# Reading a nanobody interface against an ABM domain protein

The starting design is a 122-residue nanobody, modelled against a bacterial ABM domain-containing protein.

Target sequence: MFARVITVHAQPGKIDEAATVYRDSIIPAAKNQKGFKDAMLLTDPVTGKGISVTLWETEADQKASEASGYVSQQLAKIVPLLAGPPVRESFVVSAKG

Starting nanobody: QVQLQESGGGLVQAGGSLRLSCAASGNDYRILFTGWYRQAPGKERELVAGIDSGGRTYYADSVKGRFTISRDNAKNTVYLQMNSLKPEDTAVYYCAVFAVNRLNLASDRPYWGQGTQVTVSS

This is the structural model for those sequences.
């Protein structure tokens, strides 16, 4: 199981709008991707920091979601709400409870 | 890698106009979103205007109707035309890009220009 972690900083007062886009548009699109397992968005409403964690069954499925342009299309939905471009990282899920 | 060069800033009287340019260079990338951001002293950085790879544009409410973002794909350059400038538009303006490499993998870190000062006098 593999994770894509995307860290963002929303512009002042925009974190709730970003969370709404995530819930209503990004999560539904993610569910159509092969190997998608789960998604969560963590937010700090004081600072506007957000962390998106998406889980994938295999590394190949995660890489295919990036190579297809799917990830880029989803990020484009929220980039106008951000104070800068997002930071993306990839991880192996070594433990989950 | 992507390298960004901003130009076009300066001092202008209220009601005047400026055109900022953000020229992108480098190898093995595609730009998916270019944004102009500004930061005034003591304030947080905010998005002023942006343009995505499909040509969709985005504007802060404070600049809507006054600023226009455009792209010249032949020159790999994004422009911000700023009309009807006000003293509150005074800030350092930065361009930044969200880009992917030839494998469609997003960069781990964003690409930023050095910034260009815009000063609007009353």

Residues are numbered sequentially along each chain, not by an antibody scheme. All structures and binding changes here are computational predictions, not observations.

The nanobody sits against a largely helical stretch of the target. Its Leu32 and Phe33, in CDR1, meet target Ser72 and Val79, while framework Leu47 and CDR2 Tyr58 rest on Pro80. In CDR3, Phe98 touches target Leu75, Leu105 touches Glu66, and Ala106 and Asp108 engage Arg88 on a strand. Binder Tyr37, Ala96, Pro110 and Trp112 lie along target Ala83 to Val87.

Every change is to the nanobody. Each mutant is made from, and compared with, the working design, meaning the best so far.

## D108N

Is D108N a gain, a loss or neutral for binding?

Prediction: A large loss. Binder Asp108 forms a salt bridge with target Arg88. Asn has a similar shape but no charge, and the mutant cannot be placed reliably. The charge pairing may matter in this starting loop.

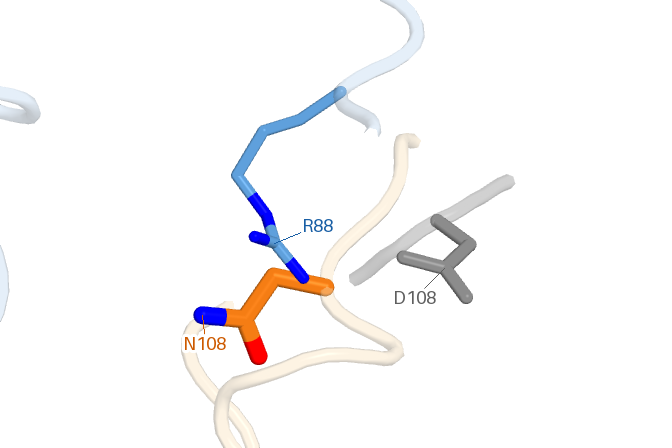
D108N is laid onto the earlier pose near target Arg88, with the old side chain gray, the new one orange and the target blue. In every panel, a dashed line is a polar contact in that particular model; the discussion ignores those that don't recur across predictions.

## F98W

Would F98W hurt how this binder sticks to the target?

Prediction: Yes, badly. Binder Phe98 lies against target Leu75, a hydrophobic helix residue. Trp leaves the pose uncertain, perhaps because its larger ring does not fit there.

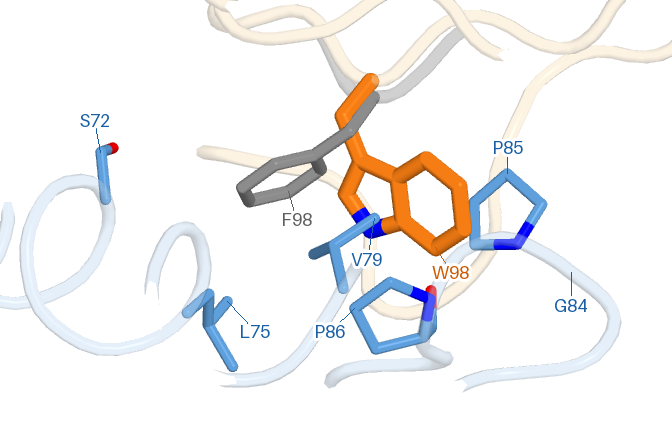
F98W is laid onto the earlier pose near target Leu75, Val79 and Pro85.

## F98L + A106T

Which direction does binding move with F98L + A106T?

Prediction: Downward. Leu removes the ring facing target Leu75, while Thr adds a branched side chain where the binder's backbone hydrogen-bonds to Arg88. No dependable pose emerges, and either change could be responsible.

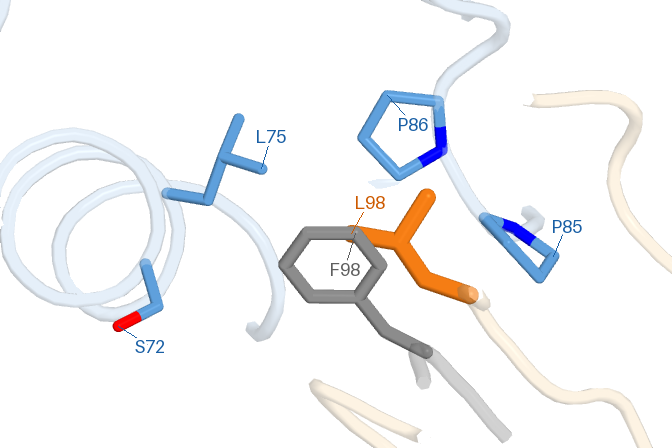
F98L is shown near target Ser72, Leu75, Pro85 and Pro86.

## D108E

Does D108E count as a gain, a loss or neutral?

Prediction: A loss, though milder than with Asn. Glu keeps the charge that pairs with target Arg88 but is one carbon longer. The pose is uncertain, suggesting that charge alone is not enough.

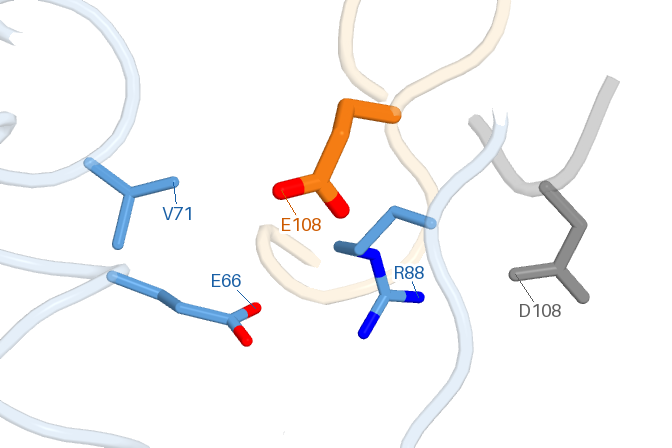
D108E is laid onto the earlier pose near target Glu66, Val71 and Arg88.

## D28N + S107D

Would D28N + S107D weaken binding?

Prediction: No, it should help. Binder position 28, in CDR1, makes no lasting contact before or after. Ser107 only grazes target Arg88, and Asp107 has no consistent partner.

The pose shifts, however. Binder Leu32 gains target Ala76, Val100 gains Ser72 and Leu105 gains Ser68, while Tyr37 leaves Ala83 and Gly84 and Ala96 leaves Pro85. The benefit seems indirect and cannot be assigned to either change. Both enter the working design.

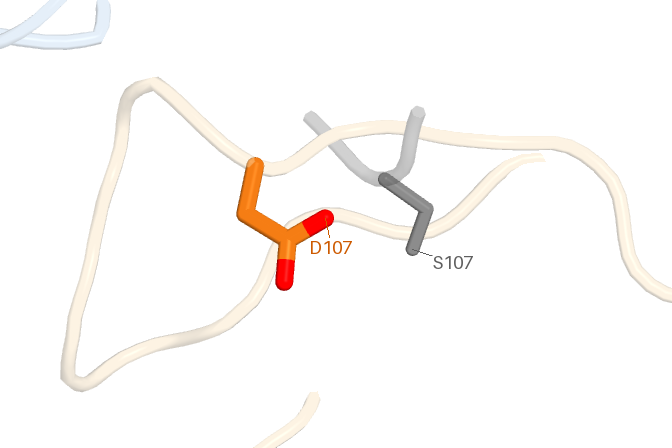
S107D is shown with the old binder laid onto the new pose, and no target residue is near enough to draw.

## F33Y + F98G

Which way does binding go with F33Y + F98G?

Prediction: Sharply downward. Binder Phe33 now covers target Val79 and Pro80, and Phe98 covers Leu75, Ala76 and Val79. The mutant has no reliable pose. Stripping a whole ring from this hydrophobic patch seems more disruptive than adding a hydroxyl, but this pair cannot separate the effects.

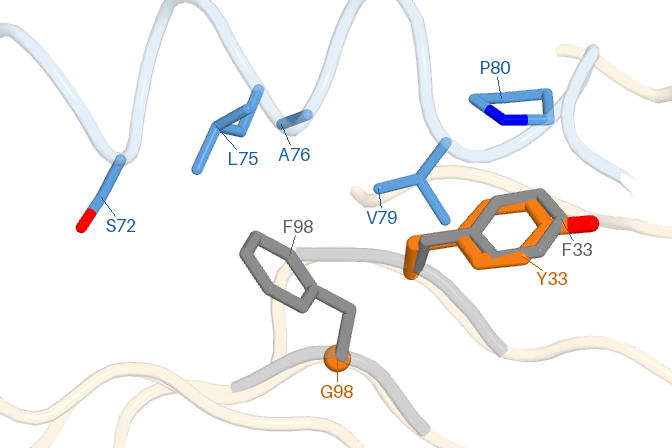
F33Y + F98G is laid onto the earlier pose near target Leu75, Ala76, Val79 and Pro80.

## D108P

Is D108P a gain, a loss or neutral for binding?

Prediction: A large loss. Binder Asp108 now touches and hydrogen-bonds to target Ser72, besides pairing with Arg88. The Pro side chain can make neither polar interaction and restricts the backbone. In this version of the loop, no convincing pose results.

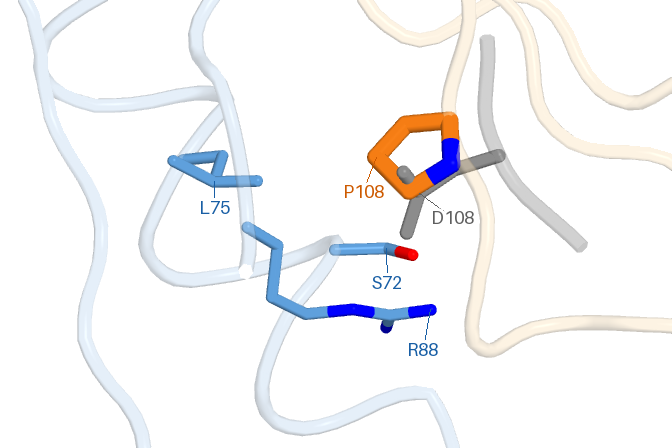
D108P is shown near target Ser72, Leu75 and Arg88.

## Y58L + D108E

Would Y58L + D108E hurt binding?

Prediction: Yes, severely. Leu removes the aromatic ring resting on target Pro80, and Glu lengthens the side chain serving Ser72 and Arg88. The placement becomes uncertain. D108E was already unfavorable in the starting design, so the cost of Y58L itself is unknown.

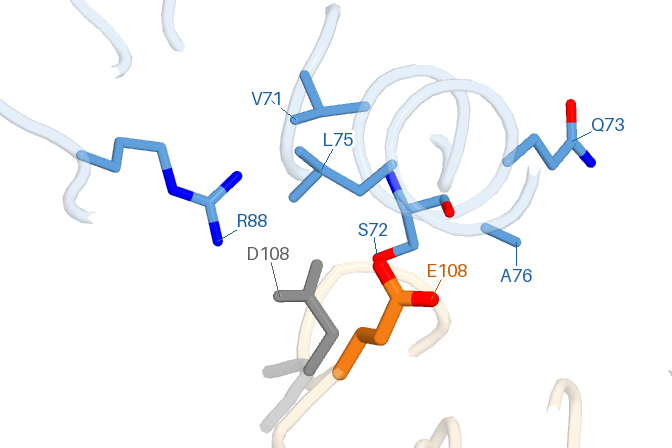
D108E is laid onto the earlier pose near target Ser72, Leu75 and Arg88.

## L32G

Which direction does binding move with L32G?

Prediction: Steeply downward. Binder Leu32 spans target Ser72 and Ala76, small residues one helical turn apart. Gly leaves no trustworthy pose, probably because it uncovers that surface and may loosen CDR1.

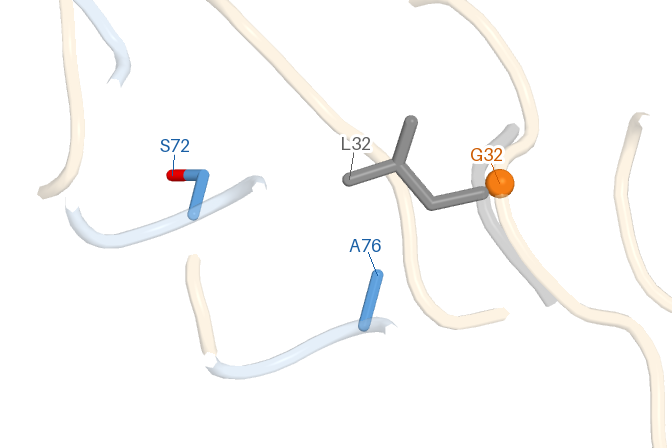
L32G is laid onto the earlier pose near target Ser72 and Ala76.

## P110M

Should P110M be labelled a gain, a loss or neutral?

Prediction: A gain. Binder Pro110 and its replacement both touch target Pro85, so the contacts do not explain the result. Met might fit that nonpolar surface better or free the CDR3 backbone. P110M joins the working design.

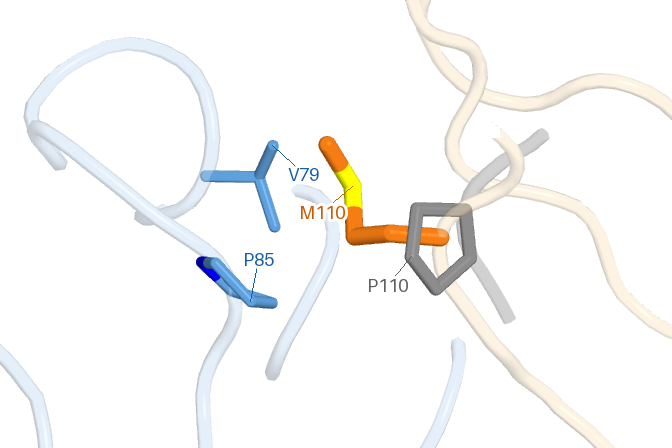
P110M is shown near target Val79 and Pro85.

## A106V + D108S

Would A106V + D108S impair binding?

Prediction: Yes, it is expected to hurt. Binder Ala106 nestles against target Glu66, and its backbone hydrogen-bonds to Glu66 and Arg88. Val touches Glu66 and Ala67 but loses those bonds. Ser108 keeps the hydrogen bond to Ser72 without the Arg88 salt bridge. Either change could contribute.

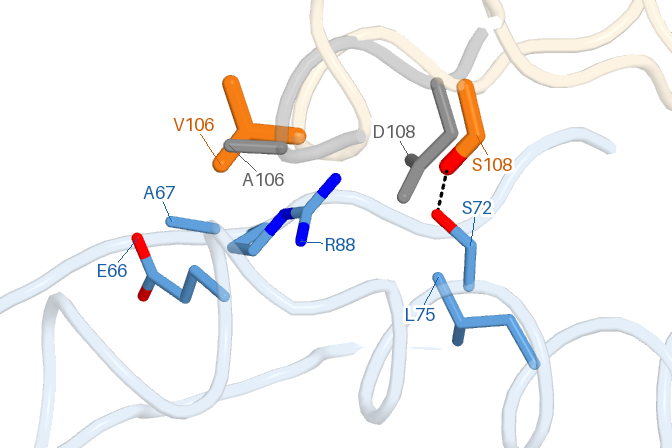
A106V + D108S is shown near target Glu66, Ala67, Ser72 and Arg88.

## F33G

Where does binding go with F33G?

Prediction: Far downward. Gly gives up the contacts of binder Phe33 with target Val79 and Pro80. Elsewhere, binder Leu47 gains a backbone hydrogen bond to Gln11, Tyr58 reaches Leu81 and Met110 reaches Val79. These apparently cannot replace a ring covering the hydrophobic helix surface.

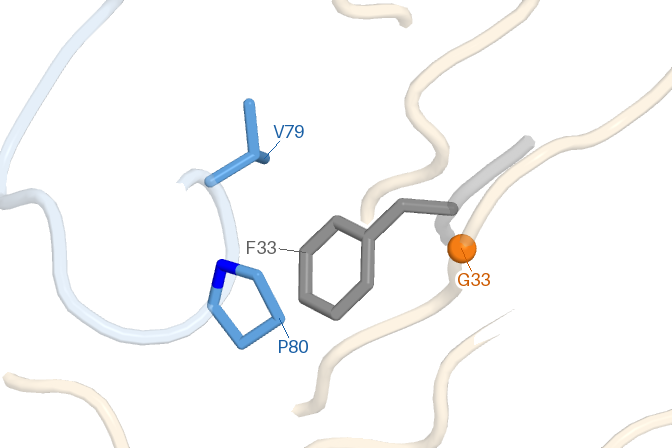
F33G is shown near target Val79 and Pro80.

## F33Y + D108S

Is F33Y + D108S a gain, a loss or neutral?

Prediction: About neutral. Binder Tyr33 covers target Val79 and Pro80 as Phe did, and Ser108 replaces the salt bridge with hydrogen bonding to Arg88 while still bonding to Ser72. Binder Met110 gains Val79, whereas Leu32 loses Ser72 and Leu47 loses Pro80.

The salt bridge thus looks dispensable here, which casts suspicion on Val106 in the earlier pair. The working design is unchanged.

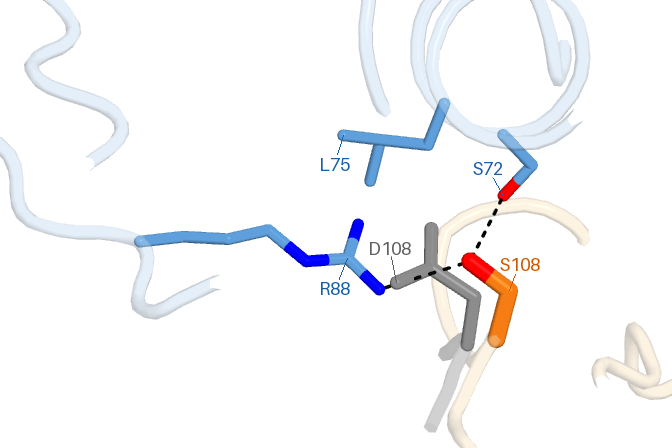
D108S is shown near target Ser72, Leu75 and Arg88.

## A106L

Would A106L hurt how the binder holds the target?

Prediction: Yes, it should. Like Val, Leu still touches target Glu66 but loses the backbone hydrogen bonds to Glu66 and Arg88. Binder Leu105 gains Ala67, without making up the difference. Extra bulk probably pushes the backbone away from its partners.

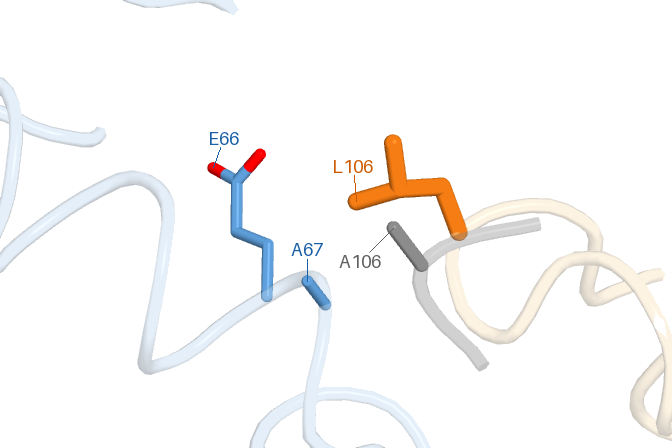
A106L is shown near target Glu66 and Ala67.

## D108P with Met110 present

Which direction does binding move with D108P in this working design?

Prediction: Upward. Binder Pro108 stays against target Ser72 but gives up the hydrogen bond and the Arg88 salt bridge, and binder Val100 also leaves Ser72. The contacts do not account for the gain.

This mutant differs from the earlier, unfavorable D108P only in having Met at 110. Perhaps the loop benefits from a proline at 108 once the nearby one is gone. D108P is carried forward.

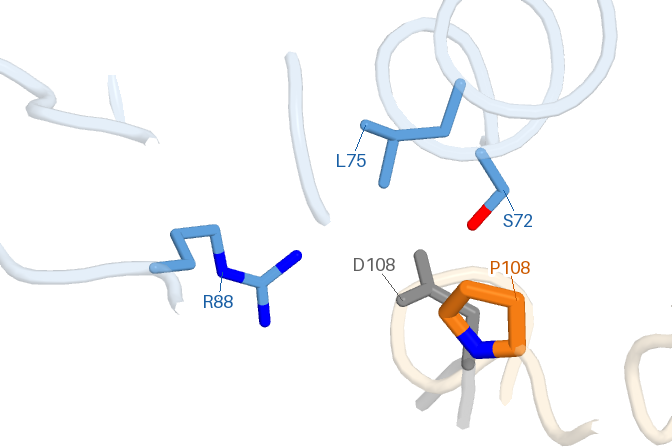
D108P is shown near target Ser72, Leu75 and Arg88.

## L105H

Does L105H rate as a gain, a loss or neutral?

Prediction: A large loss. Binder Leu105 lies against target Ser68 and Gly69, with a backbone hydrogen bond to Ser72. His keeps that bond and Gly69 but loses Ser68, while binder Phe98 picks up Pro86 and Met110 picks up Pro85. A flat, polar ring seems to suit this spot less well than Leu.

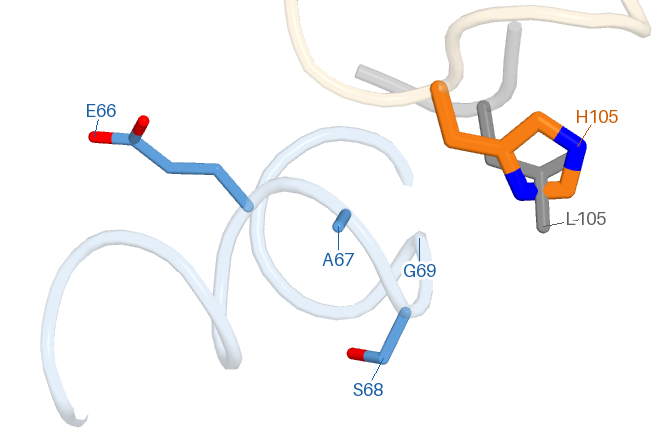
L105H is shown near target Glu66, Ala67, Ser68 and Gly69.

## F98V

Would F98V weaken binding?

Prediction: Yes, greatly. Binder Phe98 spans target Leu75, Ala76 and Val79. Val is hydrophobic but much shorter, and its pose is unresolved. Since Trp also fared poorly, size and shape appear to matter as well as hydrophobicity.

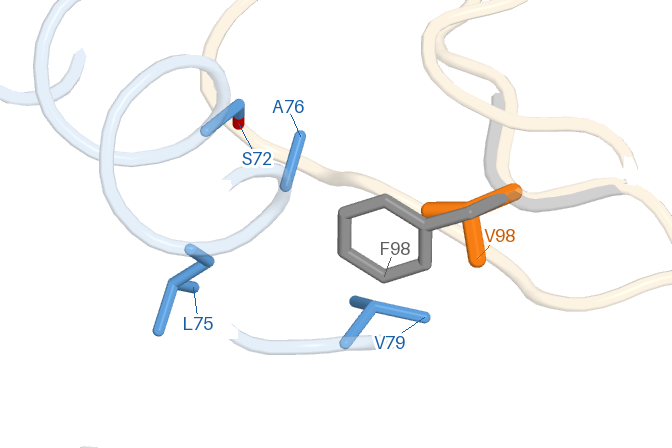
F98V is laid onto the earlier pose near target Leu75, Ala76 and Val79.

## L105S

Which way does binding move with L105S?

Prediction: Strongly downward. Ser keeps the backbone bond to target Ser72 and adds a hydrogen bond to the Ala67 backbone, but abandons Ser68 and Gly69. Together with His, this suggests that Leu's nonpolar fit is worth more than polar bonding here.

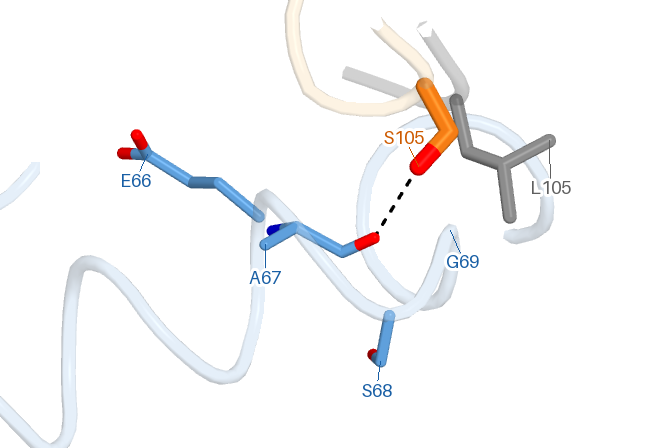
L105S is shown near target Ala67, Ser68 and Gly69.

## F98G + A106G

Is F98G + A106G a gain, a loss or neutral?

Prediction: A large loss. The binder loses its ring over target Leu75, Ala76 and Val79 and its methyl group beside Glu66, and no credible pose remains. Other results at position 98 make F98G the likelier cause, but A106G is untested alone.

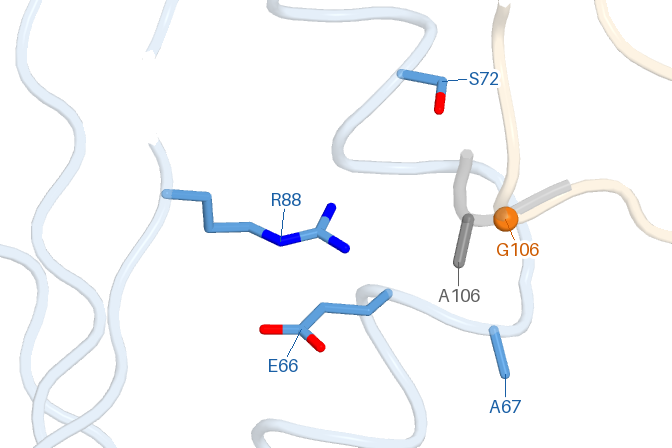
A106G is laid onto the earlier pose near target Glu66, Ala67, Ser72 and Arg88.

## The final design

The best design carries D28N + S107D + D108P + P110M. It is predicted to bind far better than the start, with a confidently modelled interface.

Final nanobody: QVQLQESGGGLVQAGGSLRLSCAASGNNYRILFTGWYRQAPGKERELVAGIDSGGRTYYADSVKGRFTISRDNAKNTVYLQMNSLKPEDTAVYYCAVFAVNRLNLADPRMYWGQGTQVTVSS

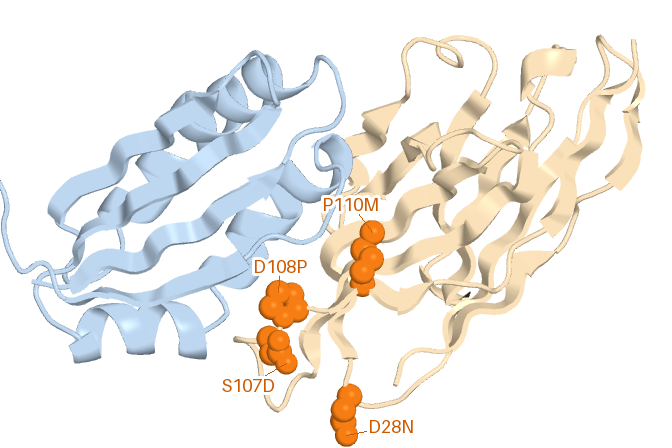
The final complex shows the target in pale blue, the binder in pale orange and the changed side chains as orange spheres.

## What this target wants

The predictions favor hydrophobic cover along the target helix from Ser72 to Pro80. Binder Phe98 lies over Leu75, Ala76 and Val79, and every mutant replacing it fares worse. Position 33 suits an aromatic ring over Val79 and Pro80, and Leu32 covers Ser72 and Ala76. Gly is costly at both. Binder Leu47 and Tyr58 also meet Pro80, though neither is tested alone.

In CDR3, the predictions favor Leu at 105, against target Ser68 and Gly69, over polar His or Ser. They favor a small Ala at 106, where added bulk appears to cost backbone hydrogen bonding to Arg88.

Position 108 depends on its neighbors: Asp is preferred to Asn or Glu in the starting loop, while Pro is favored only alongside Met110. Asn28 and Asp107 are supported only as a pair. Avoid judging a change by its hydrogen bonds or salt bridges alone, since the best predicted design gives up the Arg88 salt bridge and keeps its hydrophobic cover of the helix.